The target is a DUF1579 domain-containing protein from Pseudoroseomonas, or possibly one domain of it. Its binding site is a patch of strands and loops that mixes exposed hydrophobic side chains with charged groups, many of them acidic.

Target sequence: MKTDIRDEHRWLHRLIGAWRFEGGCETEGEPSGRFEGRETVRGLGEAWIIGEGEGHSPEGQPHRSLMTLGYDPARGRFVGNFVSSMMTHQWVYEGGLSGETLVLDTMGPSFTGEDGLVAYQDIITFEADGVRRLTSRMRQNSGWKQVVEAVYRREG

The starting design is a 94-residue minibinder: MLTLTIKSLGIKVKLPDEIVEALKELTKEAAPYFPYFPFPSKEEKKAIKKLIKENNPEVPDEFINEVFSDILDIFFKAVASGDEDFSSVKKYAQ

Structure prediction before any mutation:
Amino acid sequence: MKTDIRDEHRWLHRLIGAWRFEGGCETEGEPSGRFEGRETVRGLGEAWIIGEGEGHSPEGQPHRSLMTLGYDPARGRFVGNFVSSMMTHQWVYEGGLSGETLVLDTMGPSFTGEDGLVAYQDIITFEADGVRRLTSRMRQNSGWKQVVEAVYRREG
Amino acid sequence: MLTLTIKSLGIKVKLPDEIVEALKELTKEAAPYFPYFPFPSKEEKKAIKKLIKENNPEVPDEFINEVFSDILDIFFKAVASGDEDFSSVKKYAQ
């Protein structure tokens, strides 16, 4: 049986490569936390990509991560997950693409009050050659609150 | 007693000294793990939110989580800038 590779899968292939990232969150437009690291993204066949991340907090706490992304034509949705060595929660993605921006919907724990999970979006935007941005936001009653922003620059 | 302005809601929130000290400790413990830091325990969240509600009865219950989140951001910013006595928090006390 031959795998049905769509333009959505080819869009994900743009993530393949080695990347350096740095990021943080903002309070009133000013950085209030920082992290940095590297990510290597490889194909698993043509239908999936696998991203392996490695980095440190500002205080030197090491972390590792694994991201899996694909596209399910039967559902018309991007699909995947993210796990981190710093958490026991698996982030499960479903998402959609508009131009240069992939919006991945997921659910996760909240700092502030929910016993269960709250809605998040991880948003990947290609900005320039060799540059992409990750924005993470959490759903609150008043709207979305950005909690993380990171810039990924291709190495080499 | 510290009074902070919560921009997202356009309100002022009163924080007794015990809440302020708890927030300082919570954010110092979590900061080394950013952005993957552990969440406060369910009991800690509940206790802090209860004290916020009691000292700010005019704030509707459905906004307490947002109020708590905005306060945490202010305190995390102080930790991230190396402000060991949290004096920079007072710039939000308007």

The binder's helix 2 lies against hydrophobic target residues such as F35, M86 and F111. Helix 3 meets the target loop from S110 to D115, and helix 4 reaches Q140, S142 and K145. Nothing here was tested at the bench: all structures and effects on binding are model predictions. Each mutant is built on the running best and compared with it.

## Mutant 1: S81Q

S81Q is predicted to strengthen binding. In helix 4, serine has no lasting contact with the target, while the longer glutamine just grazes target E30. Elsewhere, binder L26, F39 and K45 gain contacts with target F111, M87 and G113, respectively, so the benefit may be indirect. This mutant becomes the running best.

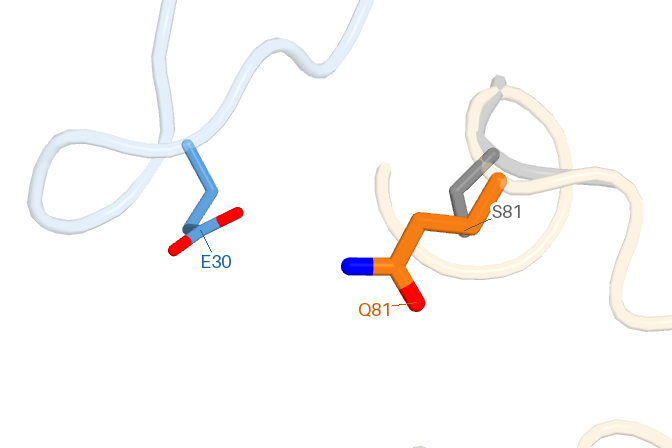
S81Q beside target E30, with the old side chain in gray, the new one in orange and target residues in blue. Only one of the repeated predictions is pictured each time, with dashes for its possible hydrogen bonds; the discussion ignores those that don't recur across predictions.

## Mutant 2: P40K and K77A

Together, P40K and K77A rank better. The binder's loop position 40 gives up its contact with target F111, and position 77 in helix 4 trades target T27 and E30 for S32. Binder K46 gains a salt bridge to target D115, and binder N65 a hydrogen bond to target E114. These polar links may explain the gain, but neither change can be credited alone. Both are carried forward.

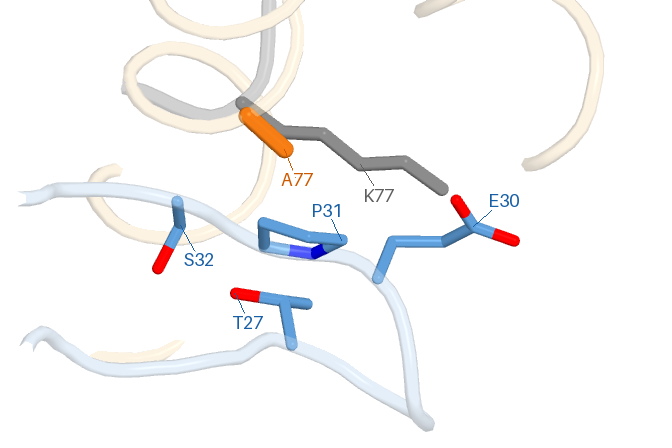
K77A with target T27, E30, P31 and S32.

## Mutant 3: N65Y and S69H

The mutant with N65Y and S69H ranks worse. In helix 4, N65 and S69 donate or accept hydrogen bonds with target E114 and K145, respectively. The replacement rings touch more of the target, including M138, but make neither bond. Extra contact apparently fails to repay the lost polar pairing, and the pair is dropped.

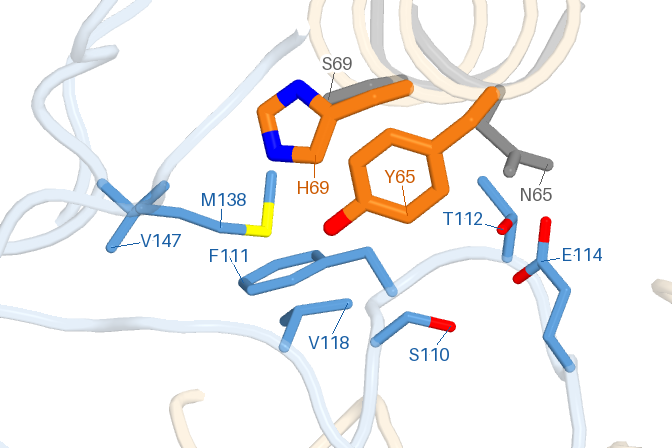
N65Y and S69H among target S110, F111, T112, E114 and M138.

## Mutant 4: K46F

K46F leaves predicted binding essentially unchanged. The helix 3 lysine loses its salt bridge to target D115, and phenylalanine finds no lasting partner. That bridge seems dispensable, or is offset by small shifts elsewhere. With no gain, the running best keeps K46.

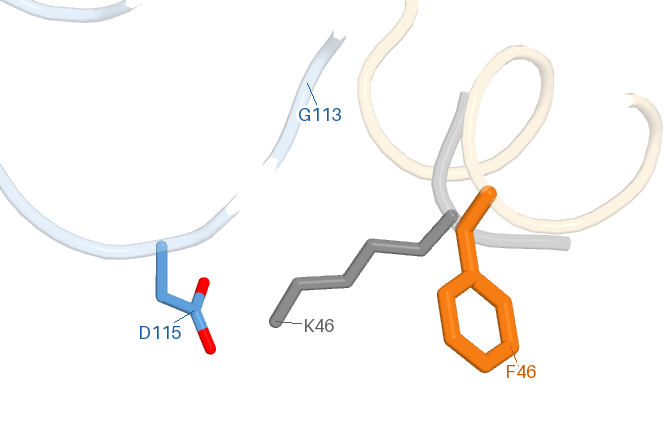
K46F near target G113 and D115.

## Mutant 5: K49I

K49I is predicted to weaken binding sharply. This helix 3 lysine hydrogen-bonds to the backbone of target T112 and forms a salt bridge with E114. Isoleucine can do neither and only brushes T112 and G113. The loop probably needs the lysine's reach and charged tip, and K49 stays.

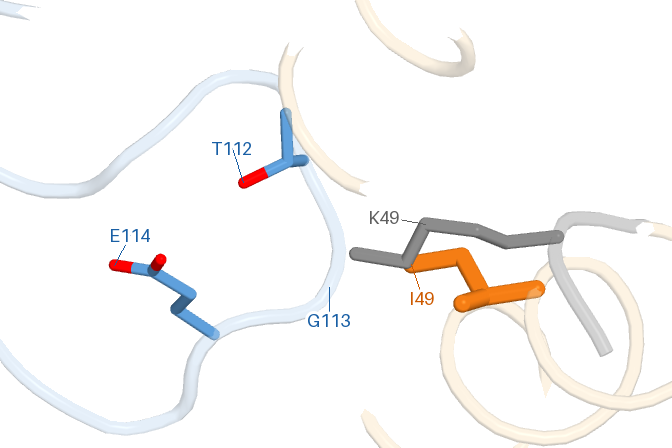
K49I beside target T112, G113 and E114.

## Mutant 6: K45E and E66P

Combining K45E with E66P ranks far worse, and the model cannot place the binder reliably. In the running best, K45 of helix 3 bonds to the backbone of target F111, while E66 of helix 4 bonds to target N141 and S142. Glutamate at 45 would bring negative charge to an acidic loop, and proline could both erase the bonds at 66 and distort the helix. Either might be responsible, and neither is kept.

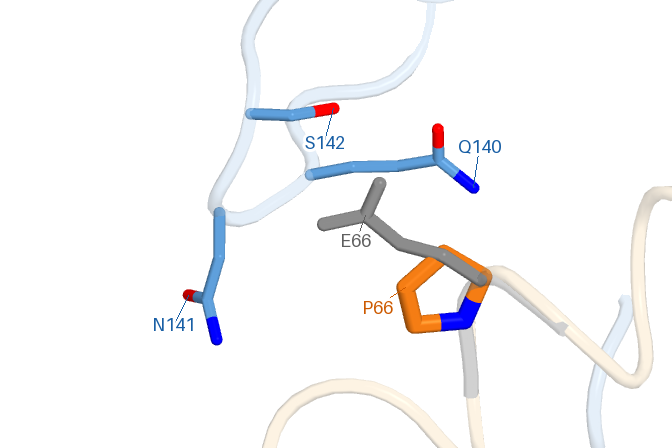
E66P near target Q140, N141 and S142, with the mutant laid onto the earlier design's pose.

## Mutant 7: K91R

With K91R, the ranking hardly moves. In helix 5, arginine turns a glancing contact with target E30 into a salt bridge. An exposed ion pair competes with water, which may be why it adds so little. The change is not adopted.

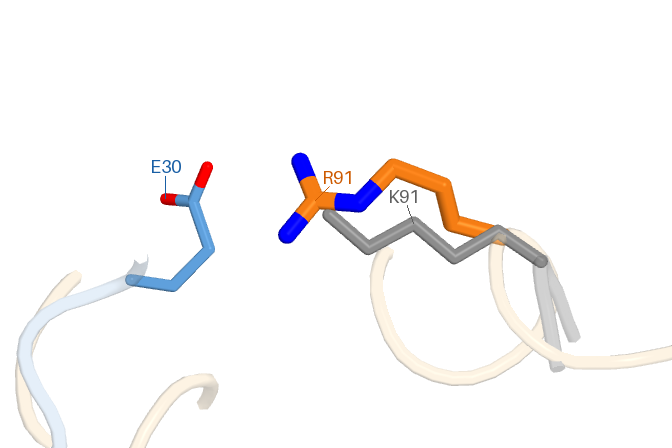
K91R next to target E30.

## Mutant 8: P32R

P32R ranks level with the running best. This binder loop position keeps its backbone hydrogen bond to target S57, which requires no particular side chain, but stops touching E59 and Q61. Those contacts appear to matter little, and proline stays.

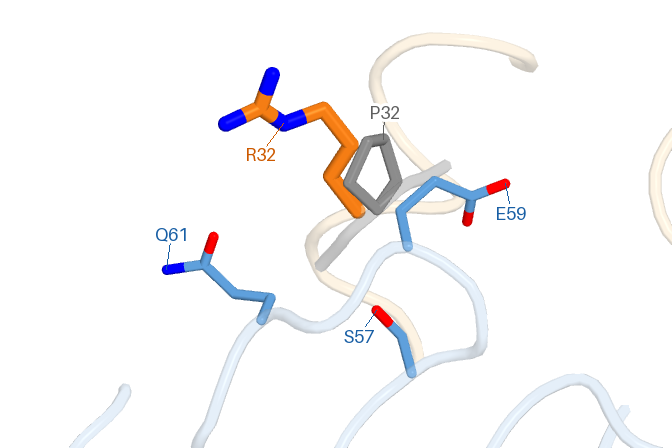
P32R with target S57, E59 and Q61.

## Mutant 9: E66R

Binding is predicted to weaken greatly with E66R, and no trustworthy binding geometry emerges. The helix 4 glutamate rests against target Q140 and hydrogen-bonds to the backbone of N141 and S142 and to the S142 side chain. Arginine is longer, positive and a donor, so it probably cannot replace these bonds. Proline lacks the carboxylate too, but here the loss traces to position 66 alone. E66 is retained.

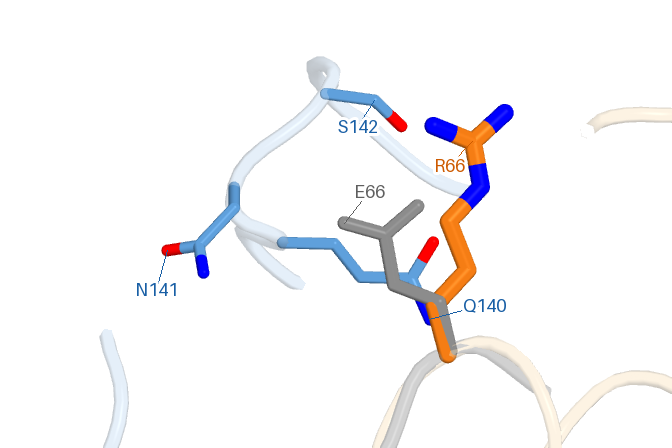
E66R near target Q140, N141 and S142, with the mutant laid onto the earlier design's pose.

## Mutant 10: K49F

K49F ranks worse. The lysine's bonds to target T112 and E114 disappear, and the ring makes no persistent contact in their place. Two differently shaped hydrophobic residues have now lost ground here, which points to the missing charged group. Lysine again stays.

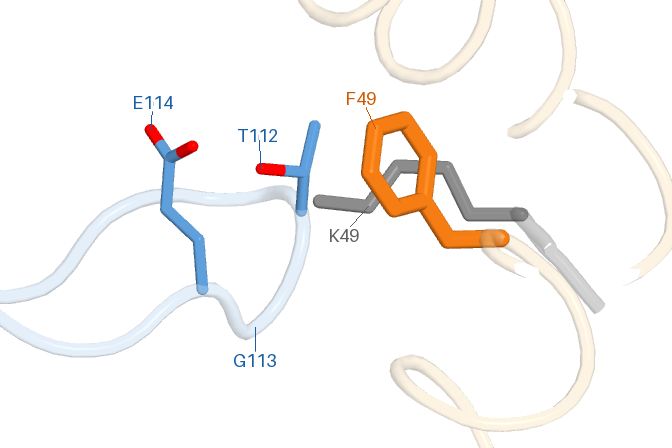
K49F beside target T112, G113 and E114.

## Mutant 11: Y92F

Y92F makes no appreciable difference to predicted binding. The helix 5 tyrosine lightly touches target T27 and E28, and phenylalanine rests against E28. The hydroxyl seems to contribute little, and the running best is unaltered.

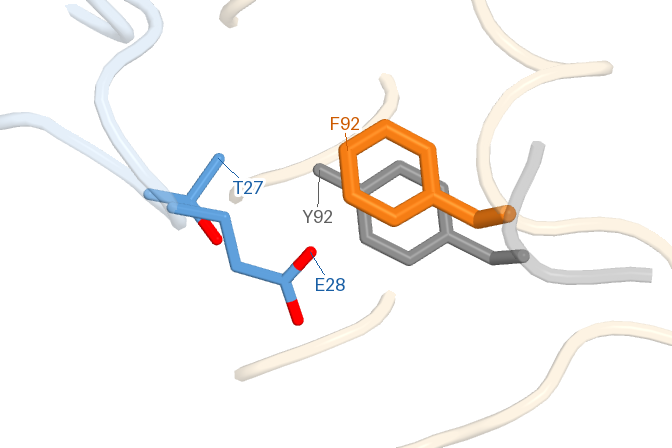
Y92F near target T27 and E28.

## Mutant 12: Y36L and F76N

The pair Y36L and F76N ranks neither better nor worse. In helix 2, Y36 touches target H63, F82, S84, M86 and M87, whereas leucine only skims S84 and M87. Position 76 in helix 4 meets target S32 with either side chain. The contacts do not explain why losing so much packing costs nothing overall. Neither change is taken up.

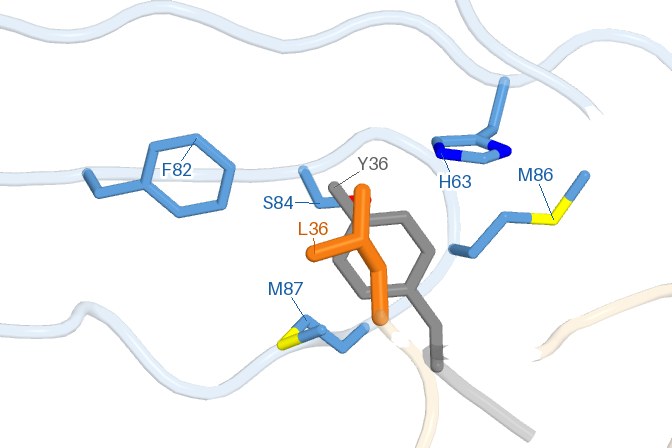
Y36L with target H63, F82, S84, M86 and M87.

## Mutant 13: F34Y and E62L

F34Y with E62L is predicted to weaken binding severely, leaving the binder's placement uncertain. Binder F34, in helix 2, sits against target G24, C25, G33 and F35, where an added hydroxyl might be crowded or lack a partner. Binder E62, in helix 4, bonds to target N141 through its backbone, which leucine could in principle also do. The two effects cannot be separated, and both changes are discarded.

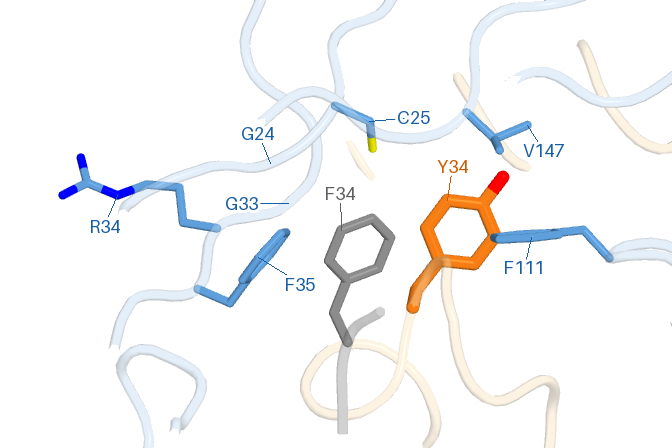
F34Y near target G24, C25, G33 and F35, with the mutant laid onto the earlier design's pose.

## Mutant 14: A80M

A80M ranks better. The helix 4 alanine touches target S32, while methionine extends to G33 and E59. Nearby, binder P32 moves its backbone hydrogen bond from target S57 to Q61. A long, flexible side chain plausibly fills space that alanine leaves open, and M80 joins the running best.

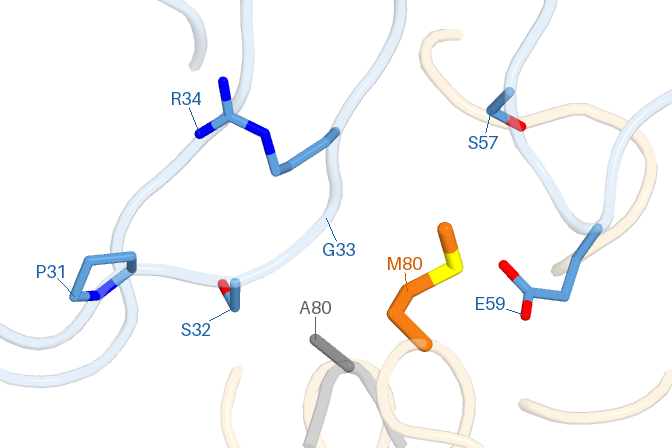
A80M with target S32, G33, S57 and E59.

## Mutant 15: F34I and P38F

Predicted binding weakens with F34I and P38F, both in helix 2. Binder F34 touches target C25, G33, R34, F35 and S57, of which isoleucine keeps only F35. Position 38 meets target F111 either way. Lost packing at 34 is the likelier cause, though the pairing leaves this unproven. Both changes are set aside.

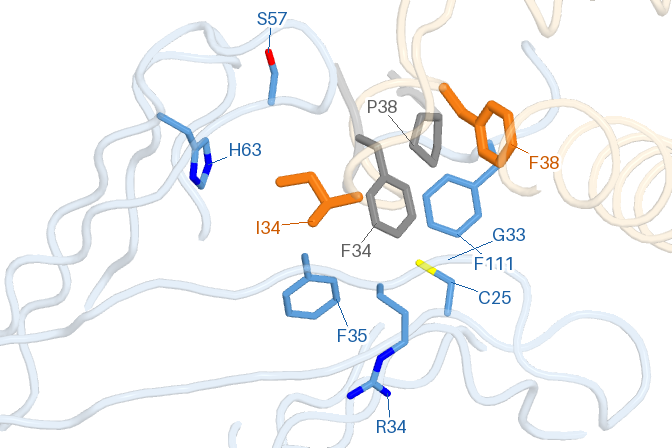
F34I and P38F among target C25, G33, R34, F35, S57 and F111.

## Mutant 16: P35S and F39W

P35S and F39W together are predicted to strengthen binding. In helix 2, P35 lies against target F35 and H63. Serine instead touches M86 and hydrogen-bonds to E59 through both its hydroxyl and its backbone, whose NH proline lacks. Tryptophan at 39 keeps target M87 and P109 and exchanges W91 for H89.

Binder F34 also shifts, leaving target R34 and F35, meeting P58 and adding a backbone bond to E59. The new bonds and the larger ring could each contribute, and the pair enters the running best.

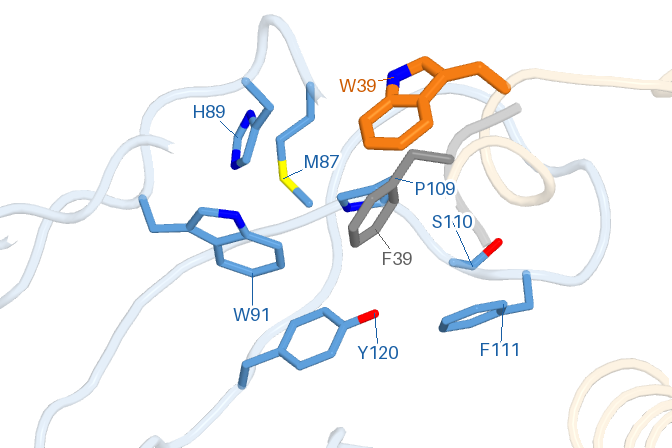
F39W with target M87, H89, W91 and P109.

## Mutant 17: F34E and A77V

This mutant, carrying F34E and A77V, ranks far worse. Glutamate at 34 loses the contacts with target C25, P58 and E59, and binder S35 lets go of E59 and M86. Valine at 77 merely firms up a contact with target T27. Negative charge in place of a ring near E59 is the more plausible culprit, though it is not isolated. Neither change survives.

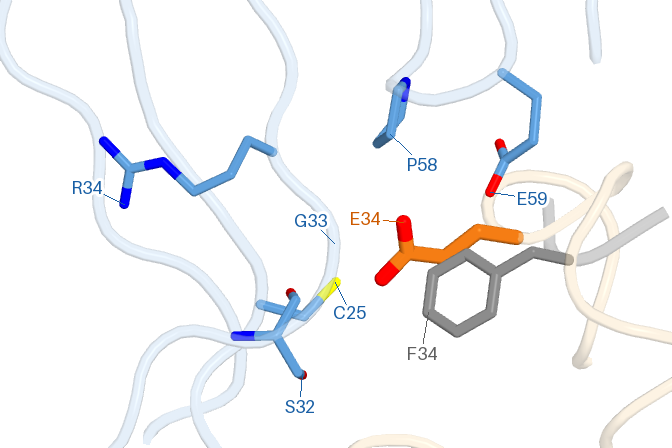
F34E near target C25, P58 and E59.

## Mutant 18: F34N

On its own, F34N is predicted to weaken binding markedly. Asparagine touches target G33 and bonds to the backbone of target R34, but the contacts with C25, P58 and E59 are gone, and binder S35 again loses E59 and M86. The phenyl ring appears to seat this part of helix 2. Every mutant replacing it, even with tyrosine, ranks worse, suggesting that both shape and nonpolar character count. F34 stays.

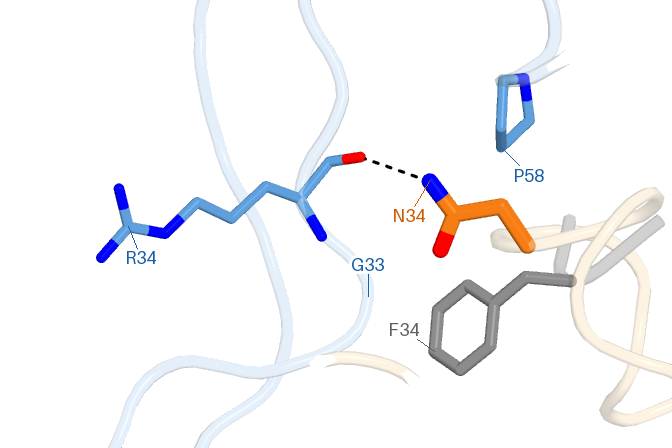
F34N near target G33, R34 and P58, with the old binder laid onto the new pose.

## What the target wants

The best design overall is mutant 16, which carries P35S, F39W, P40K, K77A, A80M and S81Q. It ranks far better than the start, and its interface is modelled with confidence.

Final sequence: MLTLTIKSLGIKVKLPDEIVEALKELTKEAAPYFSYFPWKSKEEKKAIKKLIKENNPEVPDEFINEVFSDILDIFFAAVMQGDEDFSSVKKYAQ

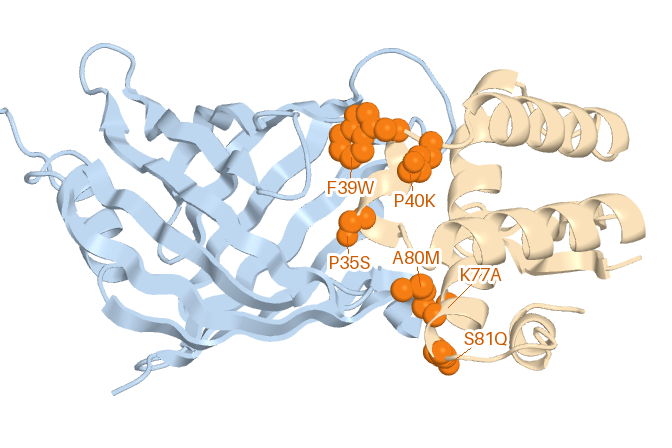
The final complex, with the target in pale blue, the binder in pale orange and the side chains that differ from the start as orange spheres.

The predictions favor three binder side chains most clearly: phenylalanine at 34 against target C25 and P58, lysine at 49 for target T112 and E114, and glutamate at 66 for target N141 and S142. Around these, they favor methionine at 80, which ends up against target P58, and glutamine at 81, which ends up bonded to the backbone of target P31.

Evidence from paired changes is less direct. It supports serine at 35 for target E59, with tryptophan at 39 against target M87, H89 and P109, and lysine at 40 with alanine at 77. It also supports keeping lysine at 45 by the acidic loop, and small polar residues at 65 and 69 for target E114 and K145.

The predictions argue against replacing binder F34, putting hydrophobic residues at 49, reversing the charge at 66, or trading the hydrogen bonds at 65 and 69 for bulk. Binder positions 32, 46, 91 and 92, and 36 and 76 together, tolerate the changes tried without gaining from them.